# Shaping a minibinder against an MBG domain protein

The target was an MBG domain-containing protein from Cyclobacteriaceae, possibly only part of the full chain. Its site consisted mostly of strands, with exposed nonpolar side chains among acidic ones.

Target sequence: GVTITATDQTKVYGEANPTLTFTYGGLVNGDTKVTTEPSISTTATLNSGVGVYPITLEGGSDENYEITLVDGELEITKAGVSITATDQTKVYGEANPALTFTYSGLTNGDTKVTTEPSISTTAILNSGAGVYPITLEGGSDENYEIMLVDGELEITKAGVTITATDQTKVYGQANPALIFTYSGL

Starting minibinder, 69 residues: DIKFAIEVFIDFFFYFRRLYLQGEITAEEFRKILEELMEYFREEYGGDRRLARAIERARPMMERVIASR

Modelled complex:
């Protein structure tokens, strides 16, 4: 007898199915195939989610062989996606800008993951000049392995103008005091 | 550009993850390659906080992927 075995395959979510193949065991007399080969198919499609799907052989005949068909499996694995916090700046004393993030690696027409990460920063209204983290946390999707990339919020110094007030001495009077004024606060 | 370096690191991470899941490399090879990759980027980019954080996130992900098999 001859055994025809479907080859197990893998693909990443969003990829086209691989070419399905099978192999022979037990051919003799220099034979390379049966007269009528079986058909091979899978229920997985381009959009099928992560999981294990059958690769099915059907049919086949040869007057010289008893044929045994052995089905296979196509495993669909998670696609990789990264989610990157957008770097931001503000001037000391300003409210924080809206915190945002972007995707790289989405497929199958997806525009976001099922559960998006949270985004936050330790900077607050009165945080001093410097660099603060913008942190992503969480996120999940059954079809994606998520890599998070944190960002930074830079707080730049505010401008303060210190203006020396001109002084004049009137004839016969005591010296006036030097006066400073502030602007930009 | 540190953001570009992080993108390259993540691209290599997902590439070798794919090879492992497809059976083209062993768990031992996957771990070794990724640890060398992490060390290379850490050395080249001198302790940048965003890169260090990406590496911190990648290591438990690598271990989870290995355990899934």
């Amino acid at each position: 007898g001859v055994t025809i075995t479907a080859t197990d395959q893998t693909k990443v979510y969003g990829e086209a199915n691989p070419t399905l193949t099978f192999t022979y065991g037990g051919l003799v007399n220099g034979d390379t195939k049966v007269t009528t080969e079986p058909s091979i198919s899978t229920t997985a499609t381009l959009n099928s989610g992560v999981g294990v799907y059958p690769i099915t052989l059907e049919g086949g005949s040869d007057e010289n062989y008893e044929i045994t068909l052995v089905d296979g499996e196509l495993e669909i694995t998670k696609a990789g996606v990264s989610i990157t916090a957008t770097d931001q700046t503000k001037v000391y004393g300003e409210a924080n800008p809206a915190l945002t993030f972007t995707y790289s690696g989405l497929t199958n027409g997806d525009t976001k993951v099922t559960t998006e990460p949270s985004i936050s920063t330790t900077a607050i209204l009165n945080s001093g000049a410097g660099v603060y983290p913008i942190t992503l946390e969480g996120g999940s999707d059954e079809n994606y392995e998520i890599m998070l990339v944190d960002g930074e919020l830079e707080i730049t110094k505010a401008g303060v103008t210190i203006t020396a007030t001109d002084q004049t001495k009137v004839y016969g009077q005591a010296n006036p005091a030097l006066i400073f004024t502030y602007s930009g606060l | 550009d540190i953001k570009f370096a992080i993108e390259v690191f993540i691209d290599f991470f997902f590439y070798f993850r794919r090879l492992y899941l497809q059976g083209e490399i062993t768990a031992e090879e996957f771990r070794k390659i990724l640890e060398e990759l992490m060390e290379y980027f850490r050395e080249e980019y001198g302790g940048d906080r965003r890169l260090a954080r990406a590496i911190e996130r990648a290591r438990p992900m690598m271990e989870r992927v290995i355990a899934s098999r």

All structures and outcomes here were computed, and none came from an experiment. Binder helices 1 and 3 met the target around its M147, while binder arginines paired with the surrounding acids. Each mutant was made from and compared with the baseline, the best design up to that point.

## The middle of helix 1

The first mutant carried F14I. Binder F14 had rested against target G80, V81, E145 and M147. Predicted affinity decreased, and the edit was dropped. I14 reached only G80, suggesting that a shorter, branched side chain could not span the surface the ring had covered.

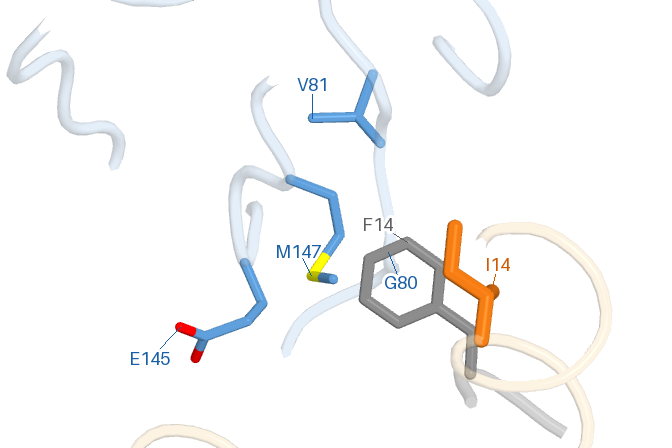
F14I, with the old side chain in gray, the new one in orange, and target G80, V81, E145 and M147 in blue. These views use one predicted model apiece and draw its polar contacts as dashes; the discussion ignores those that don't recur across predictions.

F14R replaced the same ring with a long, positive side chain. This mutant ranked far worse. R14 touched target G80 and M147 and hydrogen-bonded to the G80 backbone, but binder R17 lost its salt bridge to target E145. A polar contact was probably a poor substitute for broad, flat packing.

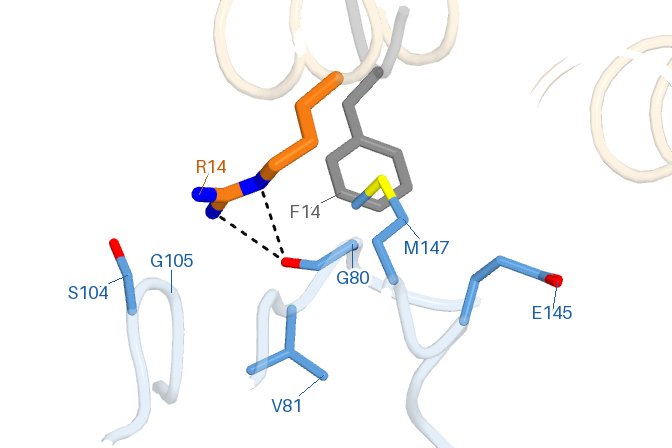
F14R beside target G80, V81, E145 and M147.

## Helix 3 and the tail

M61I changed a helix 3 methionine that lay against target E145 and M147. The mutant was a better predicted binder and became the baseline. I61 kept the E145 contact, while binder R49 gained a salt bridge to target D150 and a hydrogen bond to the G151 backbone. Isoleucine's lower flexibility may have helped, but the contacts gave no clear explanation.

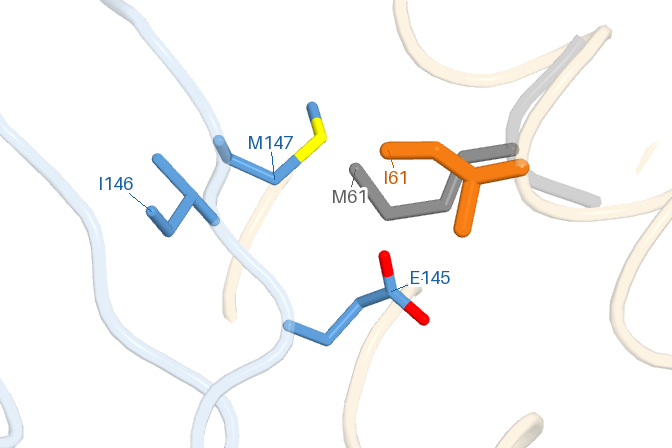
M61I near target E145, I146 and M147.

At the binder's tail, R69F replaced an arginine paired with target E75. The design ranked worse, so R69 stayed. F69 found no lasting partner, which suggested that this acidic edge was better served by a complementary charge than by a ring.

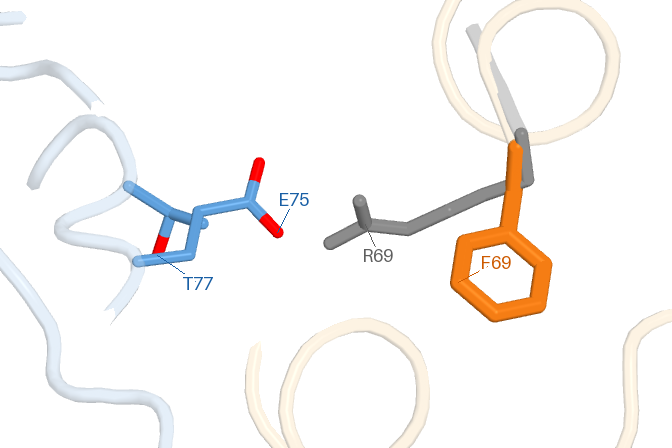
R69F with target E75 and T77.

R49Y altered the arginine that touched target P133 and bonded to D150 and G151. Predicted affinity was essentially unchanged, and the baseline stood. Y49 kept only the P133 contact, so the arginine's polar bonds apparently added little, perhaps because water competed for them.

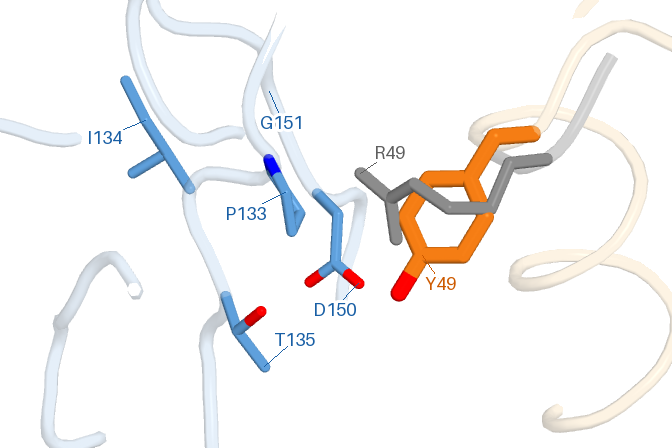
R49Y alongside target P133, D150 and G151.

## Across both contact helices

One mutant combined R17K, R18M and L21K. Binder R17 had bonded to target E145 and the K78 backbone, R18 had touched V12 and paired with E15, and L21 had leaned on T77. It was a poorer predicted binder and was set aside. K17 still bonded to K78 and K21 still touched T77, but M18 only grazed V12. The salt bridges from positions 17 and 18 vanished, a possible cause, although no edit was isolated.

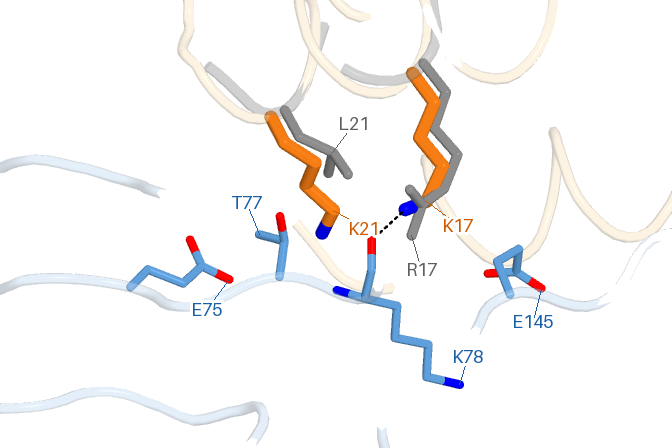
R17K and L21K among target E75, T77, K78 and E145.

R17A, L21F, R57K and R64L came together. Besides the R17 and L21 contacts just described, they involved R57, which bonded to target D150 and the backbones of L136 and L148, and R64, which paired with target E145. Predicted affinity decreased, and none was kept. F21 stayed on T77, A17 and L64 had no stable partners, and K57 lost L148. Removing both salt bridges to E145 plausibly contributed, as did lysine's more limited hydrogen-bonding reach.

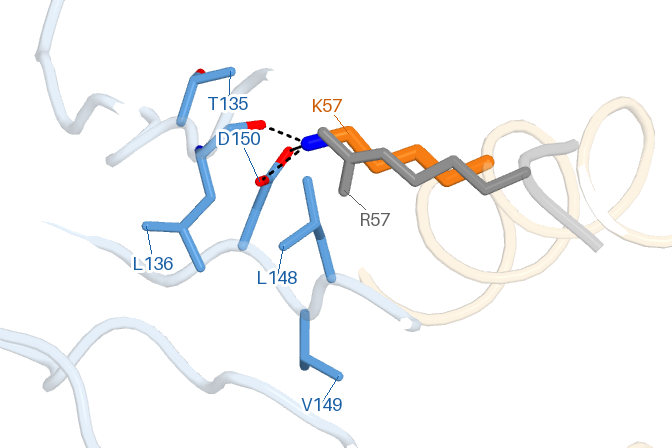
R57K facing target L136, L148 and D150.

The next mutant carried Q22G, R50K and A54V. Binder Q22 and A54 had only brushed target T10 and M147, respectively, while R50 had paired with D87 and lain along D150, G151 and E152. It ranked better, and all three edits entered the baseline. G22 and K50 kept their predecessors' contacts, whereas V54 now nestled against target M147 and V149. Filling that nonpolar space was a plausible benefit, though it could not be separated from the other edits.

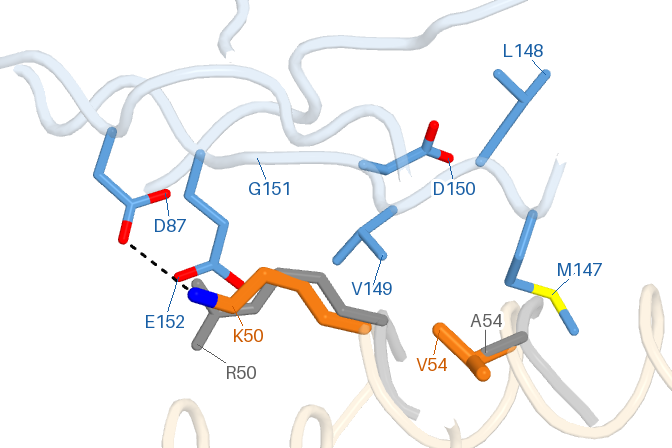
R50K and A54V with target D87, M147, V149, D150 and E152.

I10L, F14D and R17D changed three helix 1 residues: I10 on target S82 and M147, F14 on the patch between G80 and M147, and R17 on K78 and E145. Predicted affinity decreased sharply, and the mutant was discarded. It could not be placed reliably on the target, leaving its contacts unknown. Losing the ring while adding two acids near E145 probably combined poor packing with repulsion.

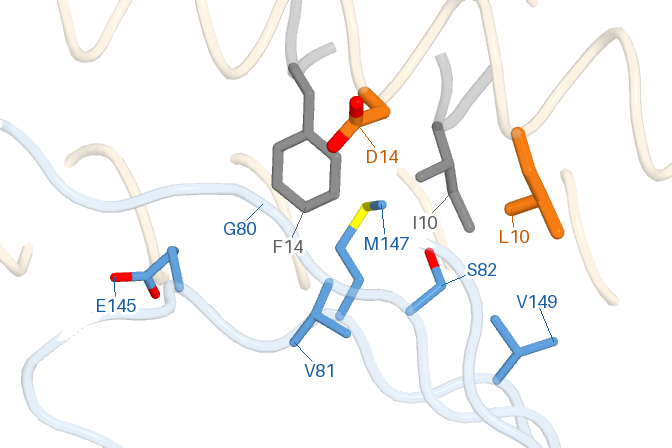
F14D and I10L with target G80, S82, E145 and M147.

R57Y singled out the arginine that bonded to target L136, L148 and D150. The result was a poorer predicted binder, so R57 remained. Y57 hydrogen-bonded to the L136 backbone and touched L148, but lacked the L148 backbone bond and the D150 salt bridge. Arginine seemed suited here because its charged tip could serve several partners at once.

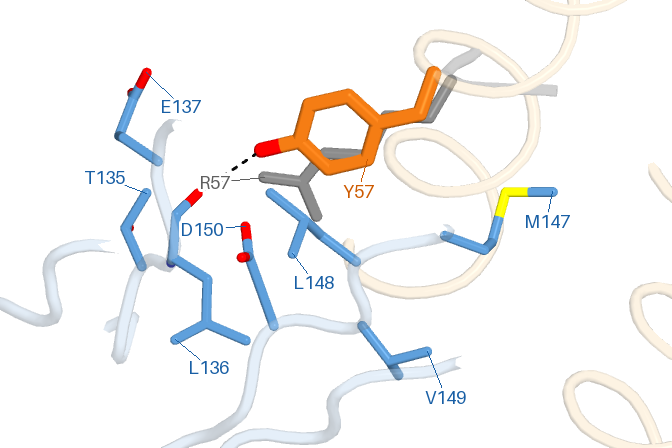
R57Y near target L136, L148 and D150.

I6S, R17P and R53V were tried jointly. Binder I6 had touched target V149, R17 had held K78 and E145, and R53 had paired with E137 and D150. This mutant ranked far worse and was dropped. None of the new residues kept a stable contact, and the binder shifted on the target. Proline, which lacks a backbone amide hydrogen, may also have distorted helix 1.

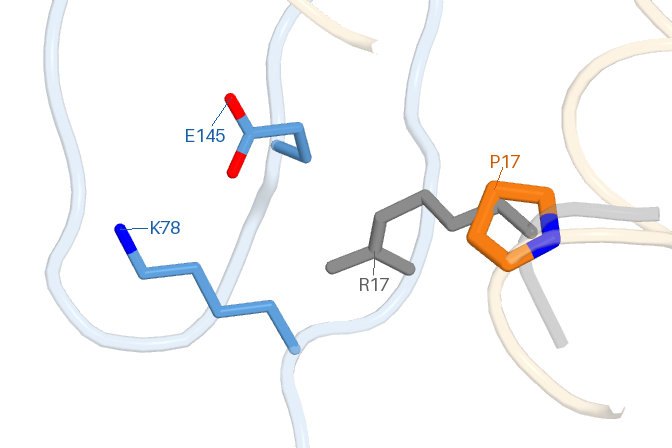
R17P beside target K78 and E145.

K3N, I10V, R17Y and R18D all fell on helix 1. In the baseline, K3 had no settled partner, I10 touched target S82 and M147, R17 held K78 and E145, and R18 met V12 and E15. Predicted affinity increased, making this the baseline. N3 hydrogen-bonded to target D87, V10 retained M147, Y17 lay against E145 and hydrogen-bonded to it, and D18 touched V12. The salt bridges from positions 17 and 18 thus appeared replaceable in this combination, though the source of the gain was unresolved.

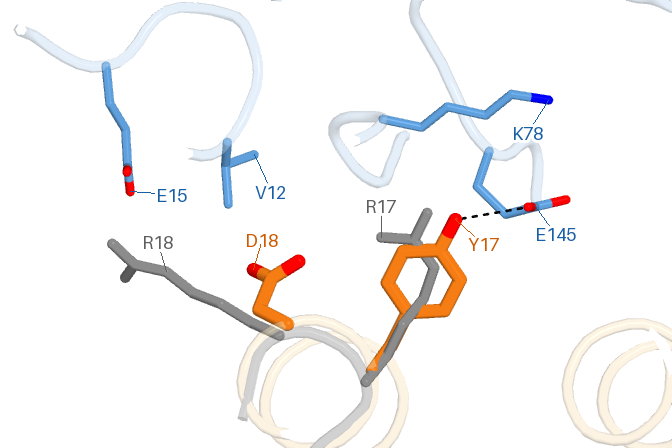
R17Y and R18D among target V12, E15, K78 and E145.

Another mutant joined F14L, K50E, A58T and R64K. Binder F14 had covered target G80, E145 and M147, K50 had paired with D87, A58 had skimmed M147, and R64 had paired with E145 near the like-charged K78. It was a far poorer predicted binder and was not kept. No dependable bound arrangement emerged. Loss of the ring and an acid facing target D87, D150 and E152 were both plausible causes.

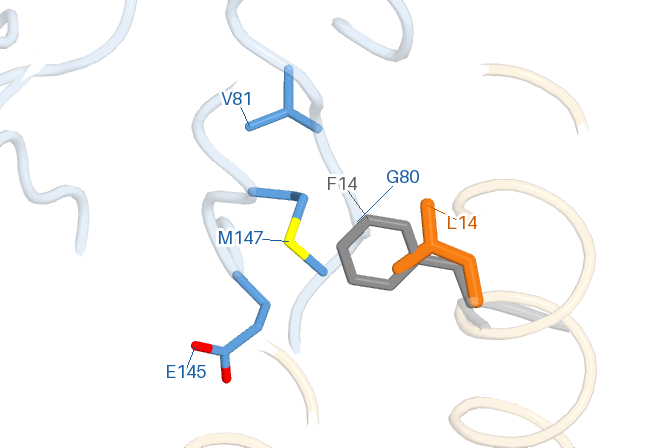
F14L laid onto the earlier baseline's pose, with target G80, V81, E145 and M147.

N3I, F13Y, K50P and R57P followed. Binder N3 and K50 had bonded to target D87, F13 had touched M147, and R57 had held L136, L148 and D150. The mutant ranked far worse, leaving the baseline in place. Y13 retained M147, but I3 scarcely reached D87, P50 touched only E152, and P57 had no lasting contact. The prolines removed charged contacts and likely disturbed helix 3 as well.

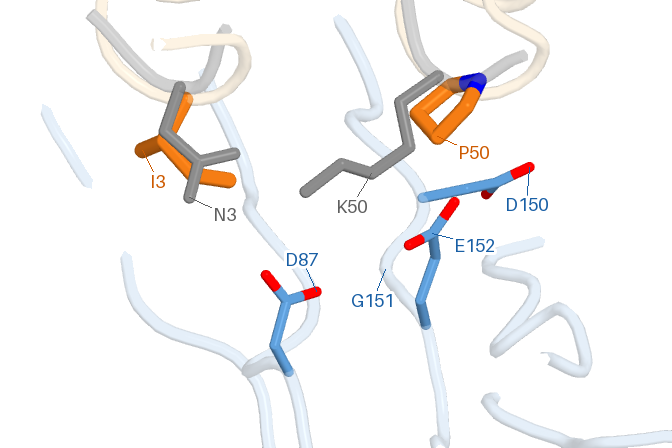
K50P and N3I near target D87, D150, G151 and E152.

D18N, L21Q, R53K and I61K spanned both helices. Binder D18 had touched target V12, L21 had touched T77, R53 had paired with E137 and D150, and I61 in this baseline lay on E145 and M147. Predicted affinity decreased, and the edits were dropped. N18 and Q21 kept those contacts, and K61 added a salt bridge to E145 and a hydrogen bond to the target's I146 backbone, but K53 only grazed D150. Losing R53's pairings, or placing a charge beside M147, may have outweighed the new bonds.

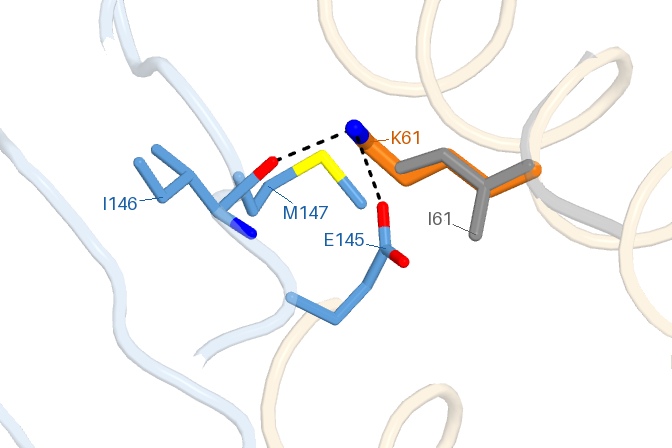
I61K with target E145, I146 and M147.

## The whole interface

The best design ranked far better than the start and had a confidently predicted interface. It carried K3N, I10V, R17Y, R18D, Q22G, R50K, A54V and M61I.

Final sequence: DINFAIEVFVDFFFYFYDLYLGGEITAEEFRKILEELMEYFREEYGGDRKLARVIERARPIMERVIASR

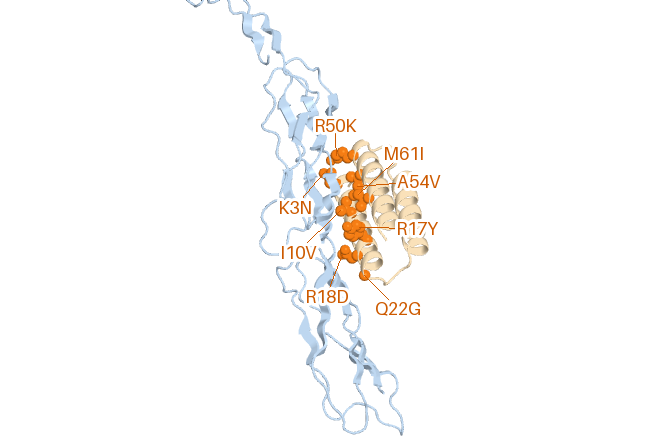
The final complex, with the target in pale blue, the binder in pale orange and side chains that differ from the start as orange spheres.

The predictions favored a nonpolar center, with binder I6, V10, F13, F14, V54 and I61 covering the region around target M147 and V149. Phenylalanine at position 14 outranked both isoleucine and arginine.

Around that center, they favored positive binder side chains facing target acids. Single edits supported R57 against D150 and the nearby backbone, and R69 against E75. Support for K50, R53 and R64, and for neutral hydrogen-bonding residues at positions 3 and 17, came only from combined edits. Position 49 tolerated losing its charge.

The changes to avoid, as modelled, were loss of the ring at binder position 14 and, with less certainty about each edit, acids at positions 14, 17 or 50 and prolines within either contact helix.